Recognition of a RelE/ParE family toxin by an antibody Fv

A tyrosine on a strand near the target's N-terminus offers a binder two things: an aromatic ring to pack against and a backbone open to hydrogen bonding. The target is a type II toxin-antitoxin system RelE/ParE family toxin from Petrotogaceae, and the binder is an antibody Fv. Every structure and effect described here is computed, not measured.

Target sequence: MTLIYTKKLKKYIDKLSSSSKREDKITVAEIFRILDLLENKVYLLSYPYSKILSGYKYKSINLRELRIESNVPIRIFYFIKNNEVIVLFDYKIKKSRKLGDTVLNPIFQKMKNLIDEMEE

Starting design: VH: QVQLVQSGAEVKKPGSSVKVSCKASGGTFSFFTISWVRQAPGQGLEYLGYIFPFRNTKRYNQKFKGRVTITADKSTSTAYMELSSLRSEDTAVYYCARLDLYVIDDDGIDYWGQGTMVTVSS VL: DVVMTQSPLSLPVTLGQPASISCRSSQSLKSSTFPGPVYWFQQRPGQSPRRLIYKDSKRASGVPDRFSGSGSGTDFTLKISRVEAEDVGVYYCMQAASSPPTFGQGTKLEIK

This is the structural model for those sequences.
């Protein structure tokens, strides 16, 4: 499948890639490893590496997260369109065990906006 | 800011090879597509191929399959295009460009190298 | 590879008048993977190309609003509502729906 990115996510990964900190280099390496698996083996990516976020569905498309469990826990939010395209559009640095609706509702709204823009 | 700086002009004999470099700065080399485009004197633009260095994904224009090789070195943020079995009709300016074809909300900014003139003469 | 065919190849236009350039693909460019697979580039004399239109109809940063793109399927159009002297140059369409991207032959716009 083809991976497509938003500028927000790309800028974040660019920042990590340019960092001299060892922890950021380890995080980038893990992100790249998971993205490689996602592109080539989407149907094999399940918990604990990827998860569908129940209750966040729009036009038959589920909000999904990649779970980056390196030095700094990161969630990368994505959706799959037409079984052809994977759109990676946002991220959160996880400071607690669960992301609640206060965090997820804005992310879901961004997903809905992107889906509507893609259909214009 | 993104900058693409290409290697200098080359004069080559038919049957030889040329390798043009394109050094990227001011961004994450791994996450943008480096495209190679040429323009013969007085002619239109011709797409040679691209590399996505993060994935080492390469695609070539079928016209040049077997003669063009596109590579990247992540450690130096440099892409390369090598054209072999050179002919006089390969005389052209060779550009590298970042066109950001895999970003859904891009701002429509492209980045072009300065071009590298390759002259093939006997 | 997808072949992009431009017409006309030469376009003399009177200053202040509209101009229209068409581009036709050898196969349907369905946007099932990406919204808007067609790009338009301008190359002024002696310069590197620059992007005018991306994703069929979106103007690149700094491009005047007299430029517009439209089309779908196999037929795509670049329009200039009022041609200015600075618009002289060669215009190229490019498809990015099928890999690798491919350019049309170019349309030379001149002031007559």
């Amino acid at each position: 499948m083809t991976l497509i990115y938003t500028k927000k996510l790309k800028k974040y990964i660019d920042k990590l890639s340019s960092s001299s900190k060892r922890e950021d280099k380890i995080t980038v390496a893990e992100i790249f490893r998971i993205l490689d698996l996602l592109e080539n083996k989407v149907y094999l990516l399940s918990y604990p590496y990827s998860k569908i976020l129940s209750g966040y569905k729009y036009k038959s498309i589920n909000l999904r997260e990649l779970r980056i469990e390196s030095n700094v826990p990161i969630r990368i939010f994505y959706f799959i369109k037409n079984n052809e395209v994977i759109v990676l559009f946002d991220y959160k640095i996880k400071k607690s065990r669960k992301l609640g609706d206060t965090v997820l509702n804005p992310i879901f709204q961004k997903m809905k906006n992107l889906i509507d823009e893609m259909e214009e | 800011q993104v900058q693409l700086v290409q290697s200098g002009a080359e004069v080559k004999k038919p049957g030889s090879s040329v390798k043009v470099s394109c050094k990227a700065s001011g961004g994450t080399f791994s996450f943008f597509t480096i495209s190679w485009v040429r323009q013969a004197p007085g002619q239109g633009l011709e797409y040679l191929g691209y590399i996505f260095p993060f994935r080492n994904t390469k695609r070539y224009n079928q016209k040049f399959k077997g003669r063009v090789t596109i590579t990247a070195d992540k450690s130096t943020s440099t892409a390369y295009m090598e054209l072999s079995s050179l002919r006089s009709e390969d005389t052209a300016v060779y550009y590298c460009a970042r066109l950001d074809l895999y970003v859904i909300d891009d701002d429509g900014i492209d980045y072009w190298g300065q071009g590298t003139m390759v002259t093939v003469s006997s | 590879d997808v072949v992009m065919t431009q017409s006309p190849l030469s376009l003399p236009v009177t200053l202040g008048q509209p101009a229209s350039i068409s581009c036709r693909s050898s196969q349907s460019l369905k946007s099932s993977t990406f919204p808007g697979p067609v790009y338009w580039f301008q190359q002024r004399p002696g310069q590197s190309p620059r992007r005018l239109i991306y994703k069929d109809s979106k103007r690149a940063s700094g491009v005047p609003d007299r430029f517009s793109g439209s089309g779908s399927g196999t037929d795509f159009t670049l329009k200039i509502s009022r041609v200015e002297a600075e618009d002289v140059g060669v215009y190229y369409c490019m498809q990015a729906a099928s890999s690798p991207p491919t350019f049309g032959q170019g349309t030379k716009l001149e002031i007559k």

Numbering is sequential along each chain. Binder residues are marked VH or VL, and unmarked residues belong to the target.

At the start, VH Y102 and VH I104 in CDR-H3 pair their backbones with that tyrosine, Y5, while VH D105 meets T6 and K7. In CDR-H1, VH F31 lies against Y5 and the helical residues K10 and I13. CDR-H2 covers a helical surface bearing nonpolar F32 and L35 and acidic D36 and E39. Each variant is made from, and compared with, the best design so far, called the parent.

The first variant, VH F52Q with VL F34L, is a better predicted binder. VH F52 rests on Y5, whereas the glutamine has no lasting target contact. In CDR-L1, a phenylalanine that only grazes T2 and I4 gives way to a leucine packed against I4. The smaller aliphatic side chain may fit this strand more easily, although the two effects cannot be separated. Both mutations are carried forward.

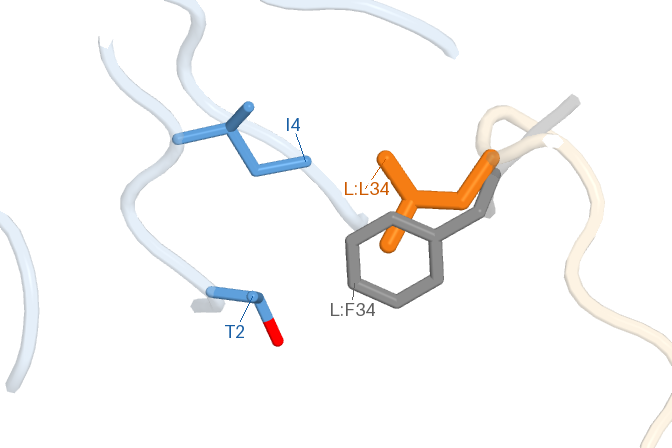
VL F34L is shown near T2 and I4, with the old side chain gray, the new one orange and target residues blue. Throughout, dashed lines are the polar contacts of just the one model drawn; the description keeps to bonds found in a majority of the models.

VH D100E with VH D107M ranks worse. The glutamate preserves the salt bridge to K10, while the methionine gives up a faint contact with K7. Removing a negative charge near these lysines may be unfavorable, but the contacts change too little to settle the cause. The parent stays.

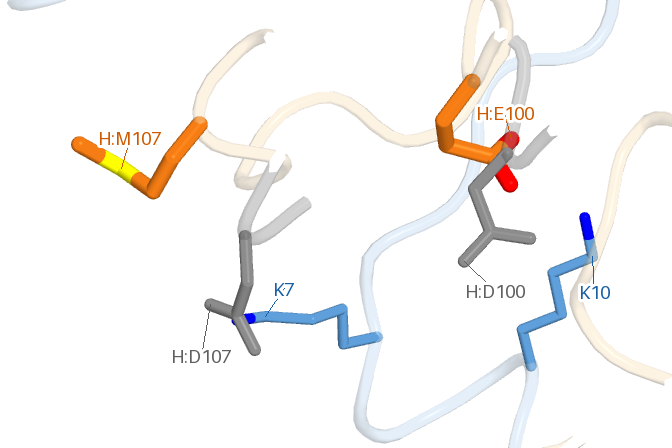
VH D100E and VH D107M are shown with K7 and K10.

Combining VH D105T with VL T33A is predicted to diminish binding greatly, and neither is kept. The threonine still hydrogen-bonds to the K7 backbone but lacks the aspartate's packing against T6 and K7, and VH I104 also loses T6. VL A33 touches V85 as its predecessor does. The visible losses thus point to CDR-H3, where a branched, neutral side chain may suit the lysine's surroundings poorly.

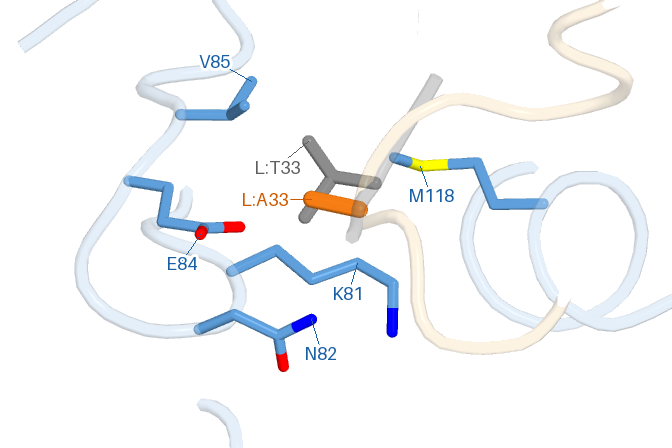
VL T33A is shown with K81, N82, E84, V85 and M118.

The variant with VH F31K and VH D105Q ranks far worse and is set aside. It has no reliably predicted pose, so its contacts are unknown. In the parent, VH F31 spans Y5, K10, I13 and D14. Replacing that ring with a positive charge while neutralizing VH D105 plausibly costs packing and sets up repulsion from the target's lysines.

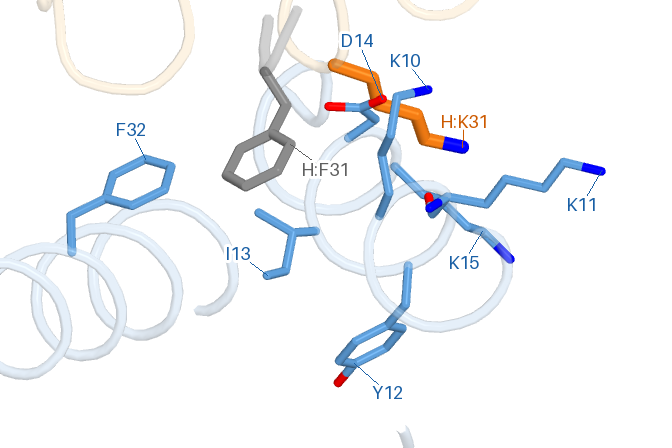
VH F31K is laid onto the parent's pose, near K10, I13, D14 and F32.

VH R55N, VH Y102P and VL P35R together give a far poorer predicted binder, and the parent stands. The asparagine trades salt bridges with D36 and E39 for a hydrogen bond to E39. The proline keeps the backbone bond to Y5 and packs there instead of on T2, while VL position 35 has no steady partner before or after. The whole pose shifts, making the loss hard to assign.

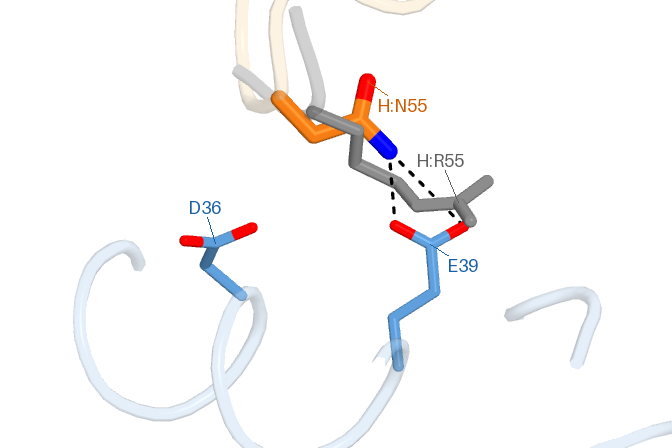
VH R55N is shown with D36 and E39, with the parent laid onto the new pose.

A variant carrying VH T28S, VH Y102P and VL S31G is predicted to bind much more weakly and is dropped. In the parent, VH T28 leans on D14 and VH Y102 on T2, while VL S31 makes no consistent contact. The variant cannot be placed with confidence. Proline, shared with the previous variant, may restrict the strand-pairing loop unfavorably.

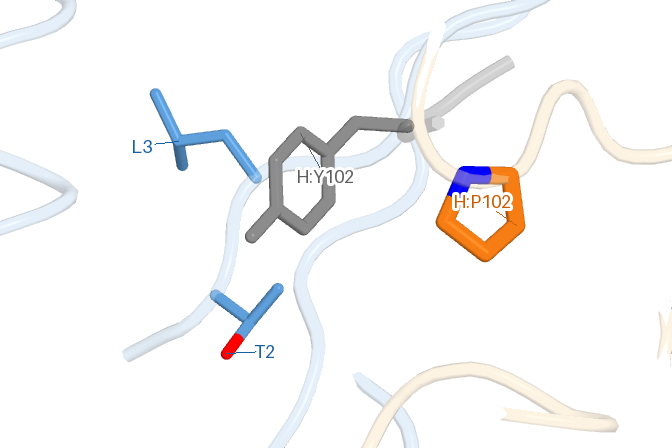
VH Y102P is laid onto the parent's pose beside T2 and L3.

VH F31M with VH D105E ranks worse, leaving the parent unchanged. The methionine lies along K10 and K11, without the ring's contacts to Y5, I13 and D14. The glutamate retains the aspartate's contacts, though VH I104 again loses T6. A flexible thioether probably covers the space between strand and helix less well than a flat ring, and the longer acid may also disturb its neighbor.

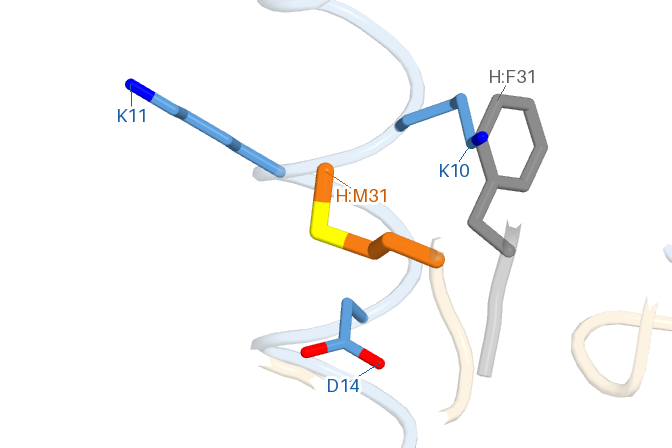
VH F31M is shown with K10, K11 and D14, with the parent laid onto the new pose.

With VH Y102F, VL T33S and VL P101Y, predicted binding is about the same. Phenylalanine keeps both the T2 packing and the Y5 backbone bond, suggesting that the tyrosine hydroxyl is dispensable. The serine adds hydrogen bonds to N82 and E84, and VL position 101 remains without a steady contact. Packing on D14 by VH T28 and VH F31 is lost, perhaps offsetting the gains. The parent is retained.

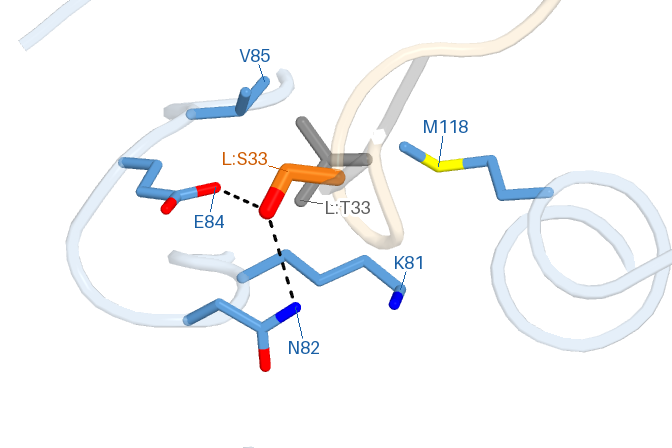
VL T33S is shown with K81, N82, E84, V85 and M118.

The pair VH R55E and VL S32H is predicted to diminish binding and is not adopted. The arginine packs against F32 and forms salt bridges with D36 and E39, whereas the glutamate merely brushes Y5 and E39. Placing an acid beside acids probably outweighs the new bond from the histidine's backbone to N82.

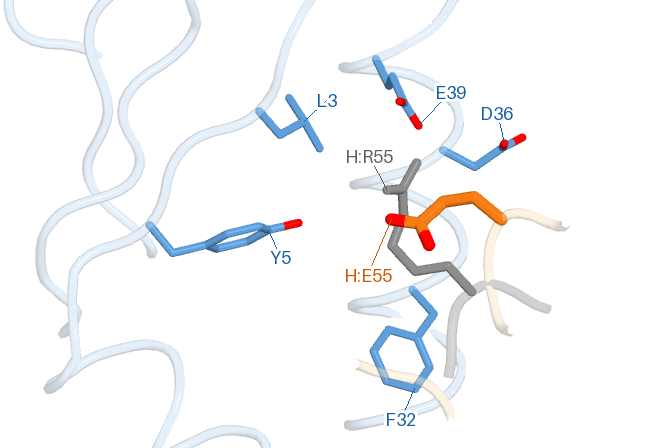
VH R55E is shown with Y5, F32, D36 and E39.

A variant with VH S30D, VH F32N and VH R55N is predicted to bind more tightly. VH position 30 exchanges a hydrogen bond to D14 for packing on the target's F32. VH N32 hydrogen-bonds to K10, which the former phenylalanine scarcely reaches. VH N55 replaces the salt bridges with packing on D36 and a hydrogen bond to E39, and both VH F31 and VH F54 gain L35. Small polar groups may satisfy the charged residues while letting the rings settle onto the nonpolar patch. Since VH R55N also occurs in a far poorer variant, the credit belongs to the combination, which becomes the parent.

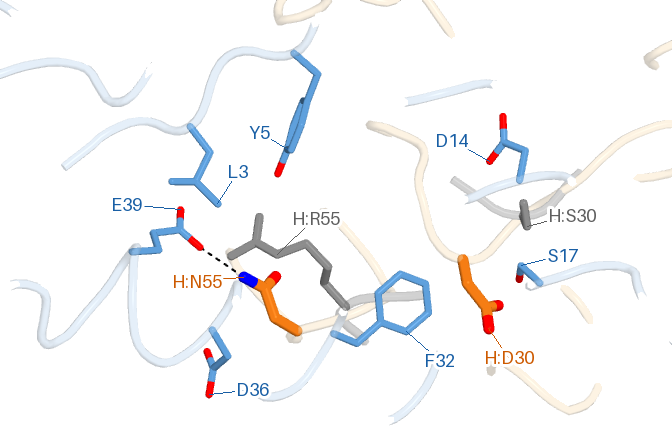
VH R55N and VH S30D are shown with D14, F32, D36 and E39.

Against this parent, VH T57N with VH Y102P ranks worse and is discarded. The asparagine keeps the threonine's hydrogen bond to E39 but not its packing. The proline again preserves the Y5 backbone bond and loses T2, so its likely cost is the missing ring or a constrained loop.

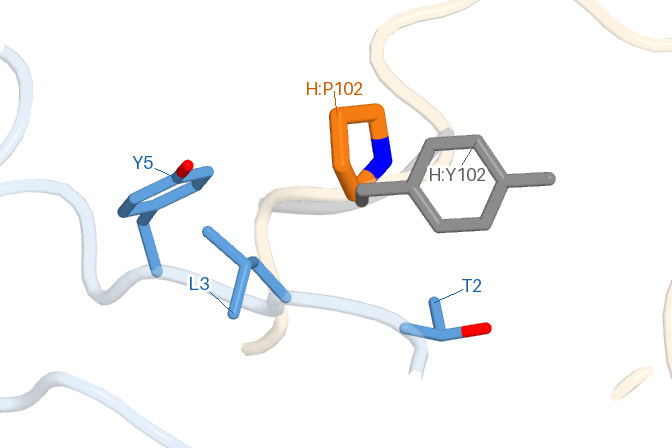
VH Y102P is shown with T2, L3 and Y5.

VH T33P, VH T57N and VL S31G leave the ranking essentially unchanged, and the parent stays. Here the asparagine both bonds to and packs against E39, as the threonine does. VH position 33 has no stable target contact in either form, and the glycine loses only a glancing touch on E84. This tolerance of VH T57N suggests that VH Y102P is the main liability in the preceding variant.

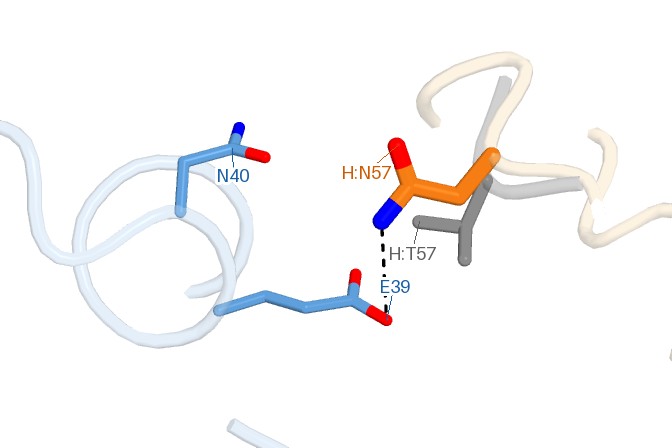
VH T57N is shown with E39 and N40.

Introducing VH D30Y, VH D100I and VH D105E yields a much poorer predicted binder, which is not kept. In the parent, these aspartates respectively pack on F32, skim K10 and engage T6 and K7. No dependable pose emerges for the variant, so added bulk and reduced negative charge are only possible explanations.

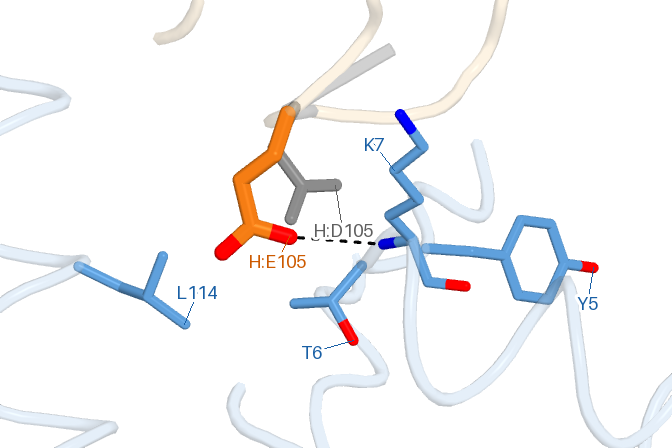
VH D105E is shown with Y5, T6, K7 and L114.

VH N32W with VH V103N ranks far worse. The tryptophan packs against K10 and K11 in place of the hydrogen bond to K10, and VH N103 makes only light contacts where valine rests on K7 and K10. The pose moves, parting VH T28 from D14 and VH D30 from F32. The large indole may displace CDR-H1, while the amide may match the lysines' hydrocarbon stems less well than valine.

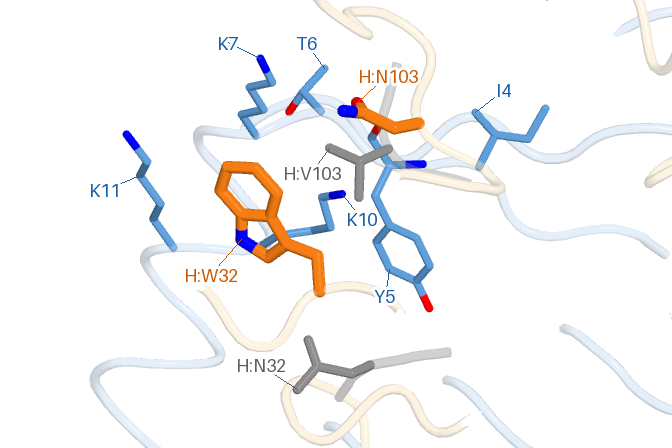
VH V103N and VH N32W are shown with Y5, K7, K10 and K11.

The best design is therefore the standing parent, carrying VH S30D, VH F32N, VH F52Q, VH R55N and VL F34L. It ranks far better than the start, and its interface is predicted with confidence.

Final design: VH: QVQLVQSGAEVKKPGSSVKVSCKASGGTFDFNTISWVRQAPGQGLEYLGYIQPFNNTKRYNQKFKGRVTITADKSTSTAYMELSSLRSEDTAVYYCARLDLYVIDDDGIDYWGQGTMVTVSS VL: DVVMTQSPLSLPVTLGQPASISCRSSQSLKSSTLPGPVYWFQQRPGQSPRRLIYKDSKRASGVPDRFSGSGSGTDFTLKISRVEAEDVGVYYCMQAASSPPTFGQGTKLEIK

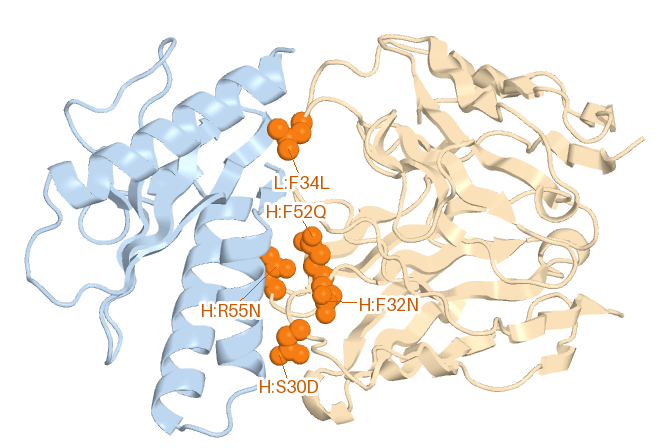
The whole final complex is shown with the target pale blue, the binder pale orange and side chains that differ from the start as orange spheres.

The predictions favor a binder that pairs CDR-H3 with the backbone of Y5, although preferences at single positions are inferred from mutations made in groups. That loop does best with an aromatic ring at VH 102 over T2, branched nonpolar residues at VH 103 and VH 104, and aspartates at VH 105 and VH 107 beside K7. Phenylalanines at VH 31 and VH 54 cover F32 and L35, the former also reaching Y5 and I13. Around them, the favored side chains are small and polar: aspartate at VH 30, asparagine at VH 32 for K10, and neutral hydrogen-bonding groups at VH 55 and VH 57 for E39. The predictions argue against proline at VH 102, an acid at VH 55, bulky rings at VH 30 or VH 32, and replacement of VH F31 or VH D105.